# Nanobody design against a helix-hairpin-helix protein

The target was a helix-hairpin-helix domain-containing protein from Usitatibacter palustris, or possibly one domain of it. The binding site spanned short helices and adjoining loops, with a mix of acidic, polar and hydrophobic side chains.

Target sequence: MDETPKELFMRTLKVEPSIAGELEAAGFTCLDEVAYVPQDELLEVANVPEAQLLELRRMARIYLLSAESGDSSGMPDV

Starting nanobody, 114 residues: QVQLVESGGGLVQAEGSLRLSCLVSGDISSKSLLGWYRQAPGKQREFVARIASNGYTRYADSVRGRFTISKDNSKKTLYLQMGSLQPEDTAVYYCRLYSPDDYWGQGTQVTVSS

Backbone model:
């Protein structure tokens, strides 16, 4: 069984269930949407402060860049 | 680095169909968010559709039910199947790779005649 969007956000963005739930309820399904949709769309997420949404975007971008540069190896963290 | 090249535009009669392609060259992540925008003369570029890395799609209300976005990761190609075309769909269509650097293609003209 694959991870739900809420479960994904909790794991990768280190957020509590309520915040992850608000992202899922707003229609976000994956990190690339959190990272890269236009900012006005990101900031429409209800019940999450703007500053926190922007921090979540930053974290999502960092996670995706780490995964991209990590190739198949997941290198530096042996 | 990354380049996006649209193709498949042209002149089509109202109620007709077209399929647009966007070839993505360069090294992109399987976690890429890809989409289509369009710009009619004298108007702002507007969102048409996007597809997330997990295959989920989103459409502008004006095209829902008529357009289908898809991708083929092995061919590095993004598609837009456009059906039930109307004159108001006339625009230059751009593909977009959503990223911090934000890549756009040069666009392909779609003209829908009545």
């Amino acid at each position: 069984m694959d991870e739900t969007p809420k479960e994904l956000f909790m794991r990768t963005l280190k957020v509590e269930p309520s915040i992850a739930g608000e992202l899922e309820a707003a229609g976000f399904t994956c990190l690339d949407e959190v990272a890269y949709v236009p900012q006005d769309e990101l900031l429409e997420v209800a019940n999450v402060p703007e500053a926190q949404l922007l921090e979540l975007r930053r974290m999502a971008r960092i996670y995706l860049l780490s995964a991209e540069s990590g190739d198949s190896s997941g290198m530096p963290d042996v | 680095q990354v380049q996006l090249v649209e193709s498949g535009g042209g002149l089509v009669q109202a109620e007709g169909s077209l399929r647009l392609s966007c070839l993505v060259s360069g090294d992109i992540s399987s976690k890429s968010l890809l989409g289509w925008y369009r710009q009619a003369p004298g108007k702002q570029r507007e969102f048409v559709a996007r597809i997330a890395s997990n295959g989920y799609t989103r459409y502008a209300d004006s095209v829902r039910g008529r357009f289908t976005i898809s991708k083929d990761n092995s061919k590095k190609t993004l598609y837009l199947q456009m059906g039930s075309l109307q004159p108001e769909d006339t625009a230059v269509y751009y593909c977009r790779l959503y990223s911090p650097d934000d890549y756009w293609g040069q666009g392909t003209q779609v003209t829908v005649s009545s």

All structures and changes in binding came from computational prediction rather than laboratory measurement. Numbering is sequential along each chain, with no antibody scheme. Every substitution was in the nanobody, and each design was made from and compared with the best design so far.

## Design 1

Together, S99->T and P100->I in CDR3 were predicted to be harmless, with no real gain. Position 99 only grazed target Y36 either way. Where proline had rested on Y36, isoleucine lay against target R61, and binder N54 lost its hydrogen bond to the target T29 backbone. The starting design was retained.

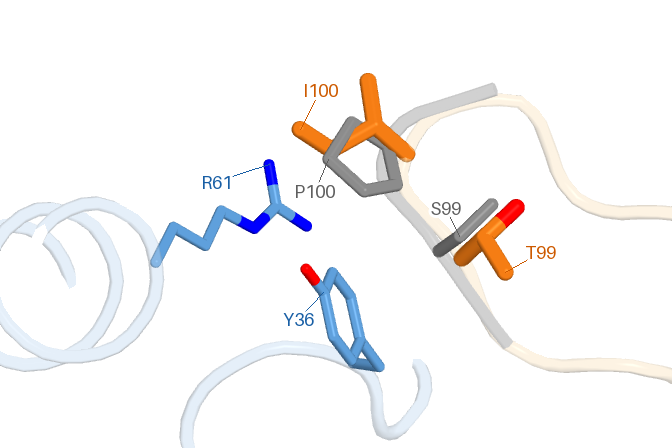
P100->I and S99->T near target Y36 and R61, with old side chains gray, new ones orange and target residues blue. These views use one predicted model apiece and draw its polar contacts as dashes; the text counts only contacts that most of the models share.

## Design 2

S29->L and L33->F in CDR1, with R50->L in CDR2, gave a poorer predicted binder. The model could not place it reliably. Originally, serine had touched target E68, leucine had nestled against target E33, Y36 and V37, and arginine had formed a salt bridge with target E41. Losing that charge or crowding position 33 could each have contributed.

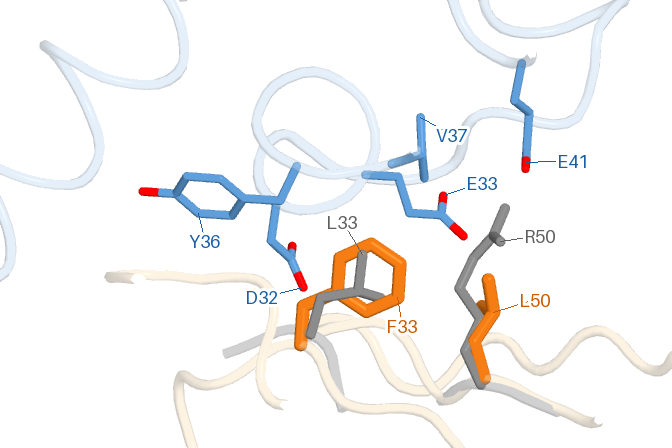
L33->F and R50->L laid onto the earlier pose, near target E33, Y36, V37 and E41.

## Design 3

The CDR3 pair Y98->M and P100->I was predicted to be helpful. Both positions stayed against target Y36. Binder R50 gained a salt bridge to target E33, R58 a hydrogen bond to the target A26 backbone, and K31 a contact with target D32, while N54 lost its bond to the target T29 backbone. More flexible side chains may have let the nanobody settle closer, though neither was tested alone. Both were carried forward.

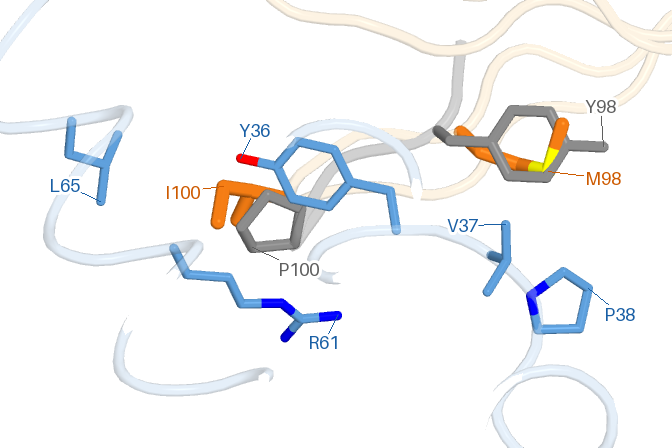
Y98->M and P100->I near target Y36, P38 and R61.

## Design 4

Y56->N in CDR2 produced a far better predicted binder. Tyrosine had simply leaned on target T29. Asparagine kept that contact and added hydrogen bonds to target T29, E33 and the G27 backbone. Its short amide can both donate and accept hydrogen bonds, which probably suited this polar corner. This became the best design so far.

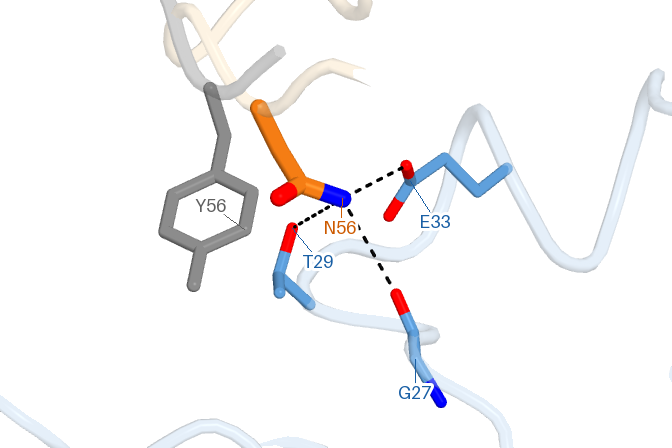
Y56->N beside target G27, T29 and E33.

## Design 5

Combining A52->P and R58->K in CDR2 with S99->T was predicted to be harmful. Proline added target C30 to alanine's contact with target E33. Lysine kept the hydrogen bond to the target A26 backbone but lost arginine's salt bridge to target E41, and position 99 remained peripheral. The nanobody shifted, and its N56 lost hydrogen bonds to target T29 and E33, a plausible source of the decline.

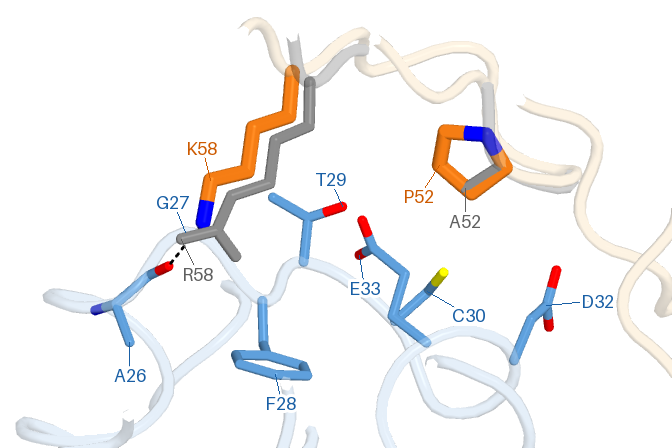
A52->P and R58->K near target A26, C30 and E33.

## Design 6

On its own, A52->P also made a poorer predicted binder. Proline again touched target C30 as well as E33, while binder N56 lost its hydrogen bond to E33 and L33 lost contact with target D32. New contacts elsewhere did not compensate. The rigid ring may have disturbed the fit of CDR2.

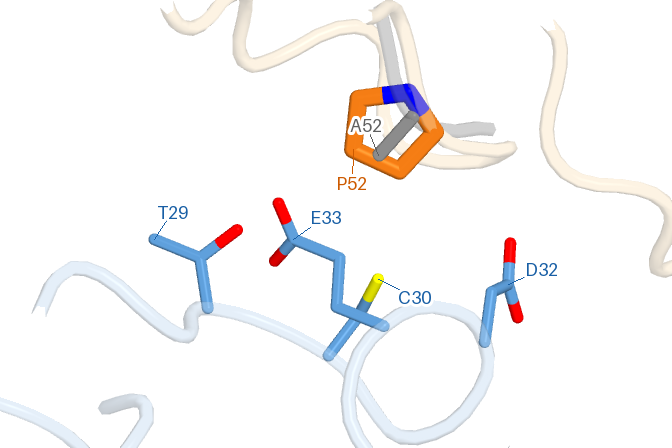
A52->P beside target C30, D32 and E33.

## Design 7

S99->T alone was predicted to be harmless but was not adopted. Threonine, like serine, hardly reached target Y36, so its extra methyl group apparently had little to do. The pose moved, with binder I100 meeting target R61 and M98 leaving target P38.

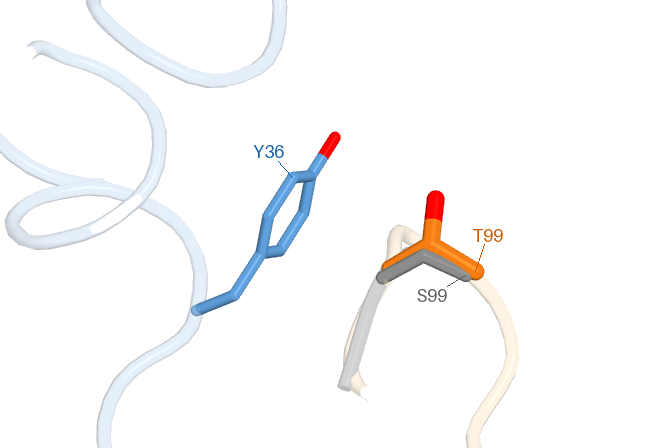
S99->T near target Y36.

## Design 8

I28->F in CDR1, N56->E and I100->Q together yielded a poorer predicted binder. Phenylalanine largely gave up isoleucine's contact with target G74, while glutamine stayed on target Y36 and added a hydrogen bond to it. Glutamate still touched target T29 but made none of asparagine's hydrogen bonds. A negative charge near target E33 was a likely liability, although it was not tested separately.

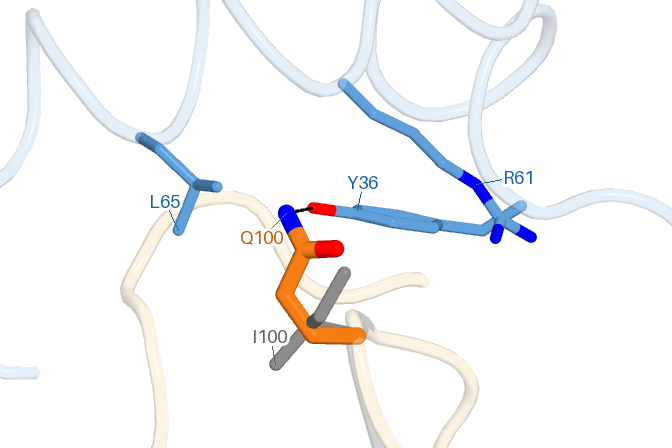
I100->Q near target Y36, R61 and L65.

## Design 9

A better predicted binder came from S29->R, L33->I and S99->G. Arginine gave up serine's hydrogen bond to target E68 and only skimmed E68 and P76. Isoleucine kept leucine's contacts with target D32, E33, Y36 and V37, and glycine remained marginal to Y36.

The gains lay elsewhere. Binder L34 and framework K71 engaged V78 at the target's C-terminus, and I100 moved from target Y36 to L65. These may reflect a subtle reseating, but no single substitution could be credited. All three entered the best design so far.

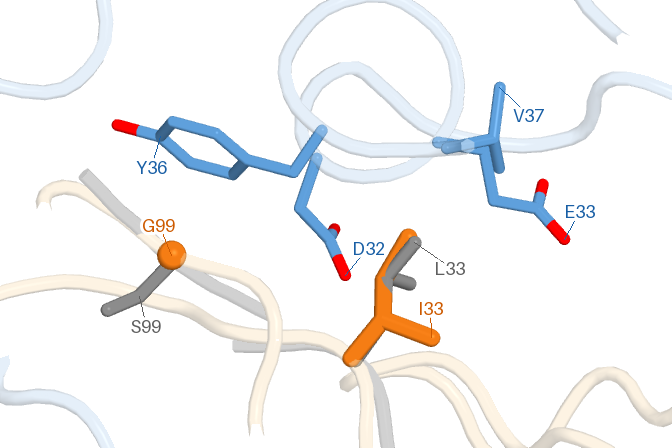
L33->I and S99->G near target D32, E33, Y36 and V37.

## Design 10

N56->R was predicted to be very harmful. Arginine touched target T29 and hydrogen-bonded to its backbone, but asparagine's bonds to the T29 side chain, E33 and the G27 backbone vanished. Even on an acidic target, a positive charge apparently could not replace a short side chain with suitable geometry.

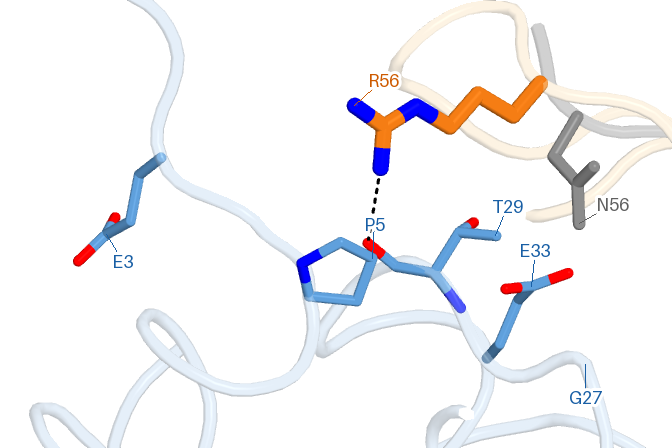
N56->R near target G27, T29 and E33.

## Design 11

With K31->S in CDR1, N56->Y and R58->K, the nanobody was a far poorer predicted binder. Serine traded lysine's contact with target D32 for contact with L64 and hydrogen bonds to E68. Tyrosine merely rested on target T29, and lysine 58 again lacked the salt bridge to target E41. Undoing the gain of design 4 probably explained much of the loss.

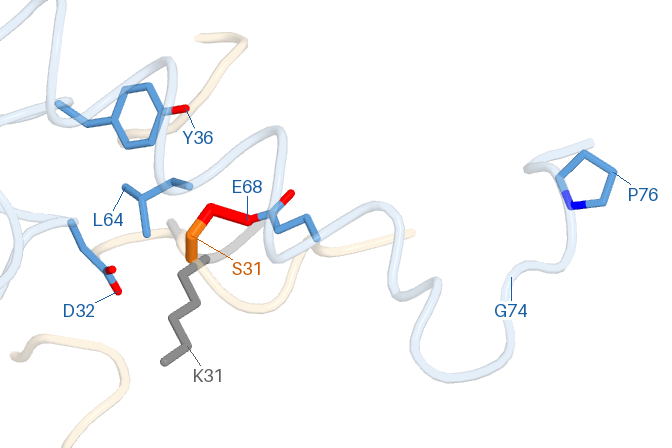
K31->S near target D32, L64 and E68.

## Design 12

S53->M in CDR2 gave a far poorer predicted binder. Serine had hydrogen-bonded to target D32 through both its backbone and its hydroxyl, whereas methionine scarcely met that residue. The pose shifted, and binder L34 and K71 let go of target V78. The aspartate appeared to need a small hydrogen-bond donor opposite it.

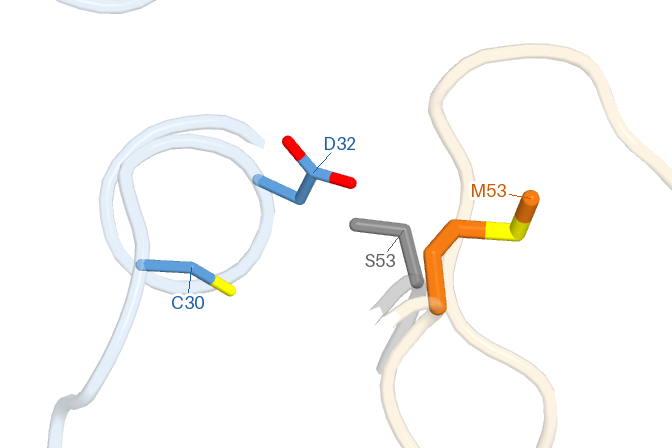
S53->M beside target C30 and D32.

## Design 13

G99->M was predicted to be harmless, leaving the best design so far unchanged. Methionine, like glycine, only brushed target Y36. Binder R29 gained a salt bridge to target E68 while L34 and K71 lost target V78, suggesting that these outlying contacts could be traded.

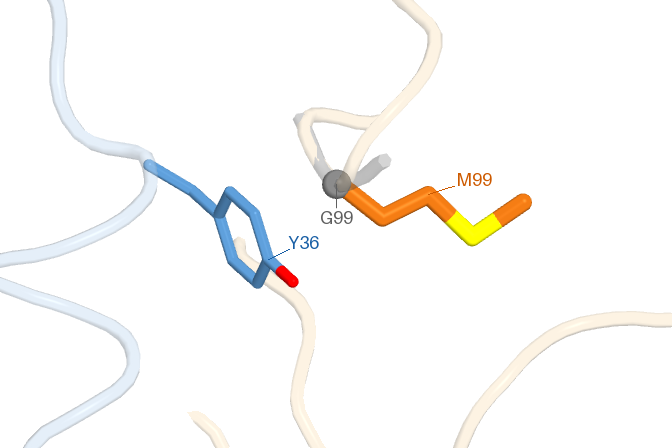
G99->M near target Y36.

## Design 14

The single substitution R50->H was predicted to be harmful. Arginine had formed salt bridges with target E33 and E41 and lain against V37. Histidine touched and hydrogen-bonded to E33 only. Being shorter and mostly uncharged, it presumably could not span the glutamates, and new contacts from binder Y37 and F47 to target E41 did not make up the difference.

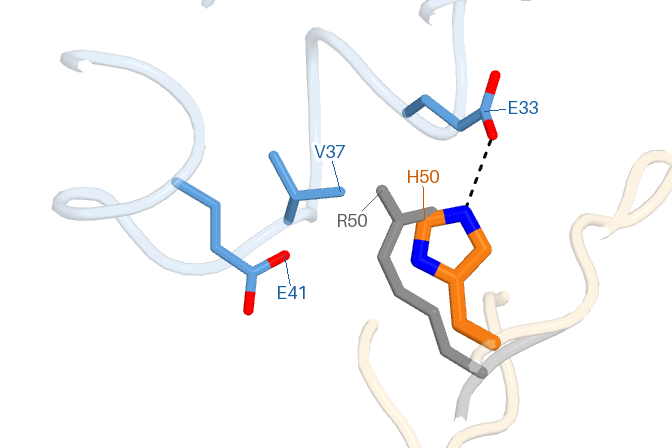
R50->H near target E33, V37 and E41.

## Design 15

Pairing S53->D with G99->F resulted in a far poorer predicted binder. Aspartate kept the backbone hydrogen bond to target D32 but lost the one from serine's hydroxyl. Phenylalanine made fuller contact with target Y36 than glycine had. Repulsion between the facing aspartates was the likelier problem, though a cost from the phenylalanine could not be excluded.

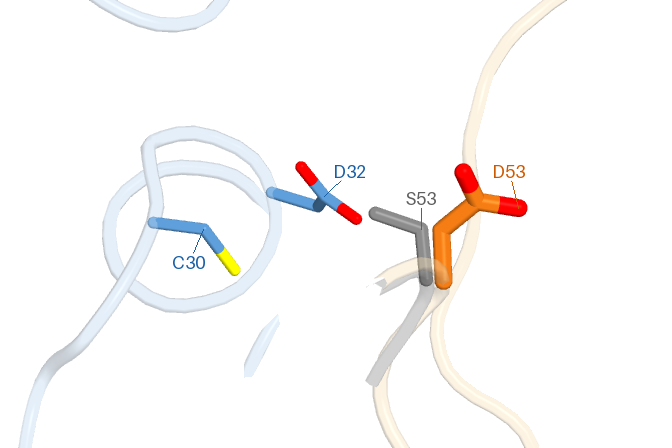
S53->D beside target C30 and D32.

## Design 16

R50->Y, R58->Y and G99->A were together predicted to be very harmful, and no trustworthy binding arrangement emerged. Glycine had contributed little contact, but the arginines had supplied the salt bridges to target E33 and E41. Neutral tyrosines could not offer that charge pairing, which probably mattered most.

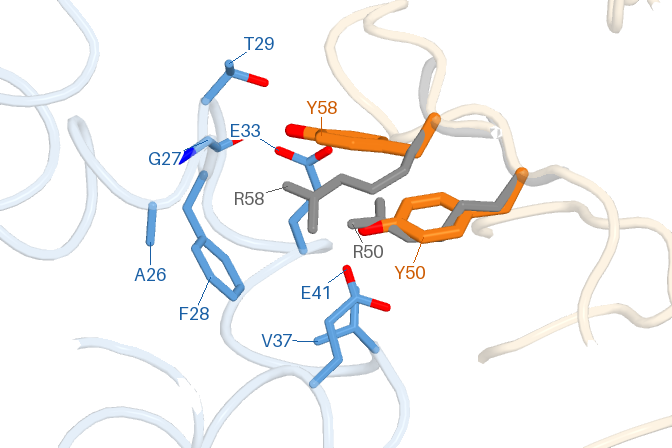
R50->Y and R58->Y laid onto the earlier pose, near target A26, E33 and E41.

## Design 17

The combination of R29->F, A52->L and G99->Y was a far poorer predicted binder, again with an uncertain position on the target. Positions 29 and 99 had been at the fringe, whereas alanine 52 had sat directly against target E33. Leucine may have been too bulky there, but the new aromatic residues could also have interfered.

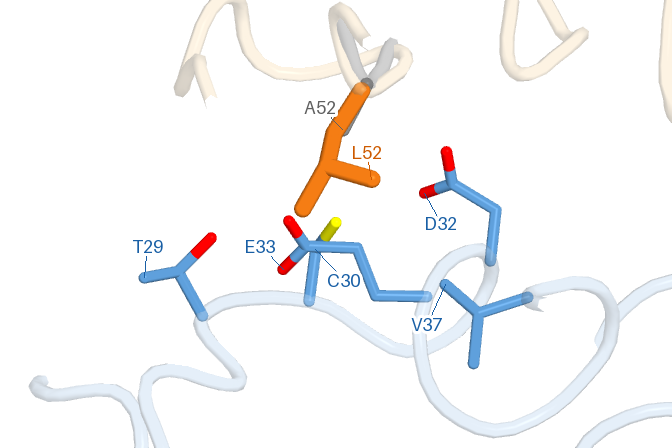
A52->L laid onto the earlier pose, near target C30, D32 and E33.

## Design 18

Introducing N56->L with R96->D in CDR3 was predicted to be very harmful, and the complex could not be modelled with confidence. Leucine resembles asparagine in size, but its side chain cannot hydrogen-bond to target G27, T29 or E33. Arginine 96 had only grazed target P38, yet reversing its charge near an acidic surface may have added to the damage.

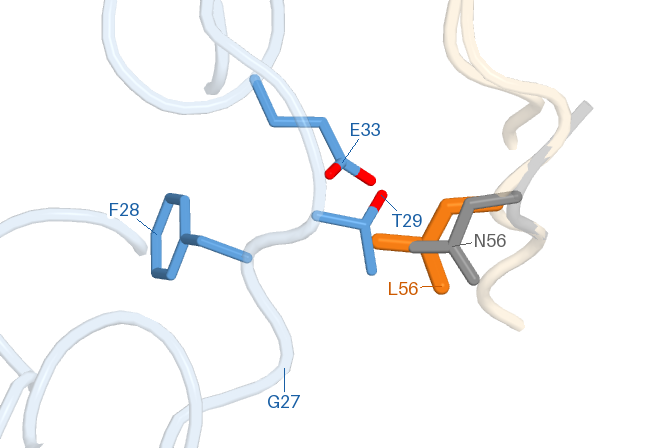
N56->L laid onto the earlier pose, near target G27, T29 and E33.

## Design 19

R29->K, N56->F and G99->N made a far poorer predicted binder. Lysine stayed at the edge of target E68, and asparagine 99 settled against target Y36. Phenylalanine, like tyrosine before it, touched target T29 without hydrogen bonding, and binder R58 lost its salt bridge to target E41. Weakened polar contacts from CDR2 were the most plausible cause.

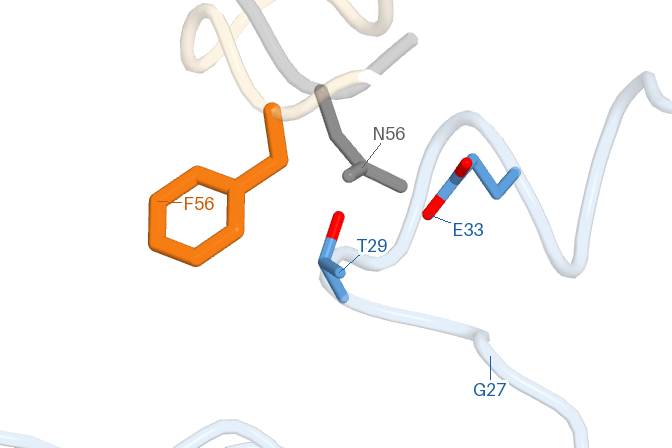
N56->F near target G27, T29 and E33.

## The best design and what the target favors

Design 9 was the best overall, a far better predicted binder than the start, with a confidently modelled interface. It carried S29->R, L33->I, Y56->N, Y98->M, S99->G and P100->I.

Final sequence: QVQLVESGGGLVQAEGSLRLSCLVSGDIRSKSILGWYRQAPGKQREFVARIASNGNTRYADSVRGRFTISKDNSKKTLYLQMGSLQPEDTAVYYCRLMGIDDYWGQGTQVTVSS

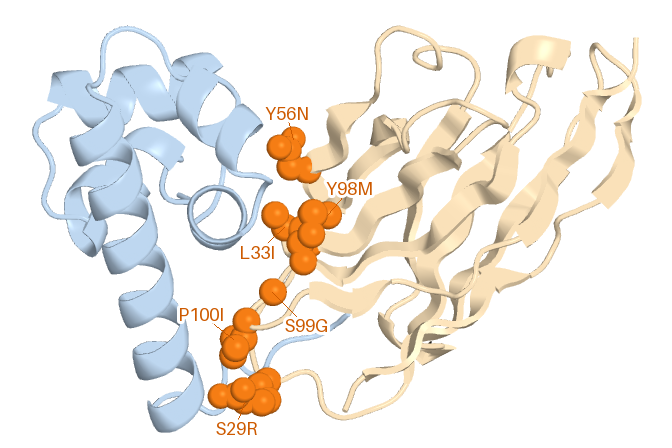
The final complex, with the target pale blue, the binder pale orange and side chains that differ from the start as orange spheres.

The predictions favored an interface built on CDR2. Position 56 did best with a short, neutral amide that hydrogen-bonded to target G27, T29 and E33. Position 53 favored serine's small hydroxyl opposite target D32, and position 52 a compact alanine against E33. Arginine 50 paired with target E33 and E41. Arginine 58 linked E41 to the target A26 backbone, although it was never replaced alone.

Around this polar core, the best design used nonpolar side chains: binder I33 against target Y36 and V37, M98 against P38, and I100 against L65. Position 99 tolerated threonine or methionine without benefit, and contacts with the target's C-terminus seemed exchangeable.

The predictions argued against aromatic, aliphatic or charged replacements for binder N56, methionine or an acid at 53, proline and possibly larger residues at 52, and any loss of the positive charges facing target E33 and E41.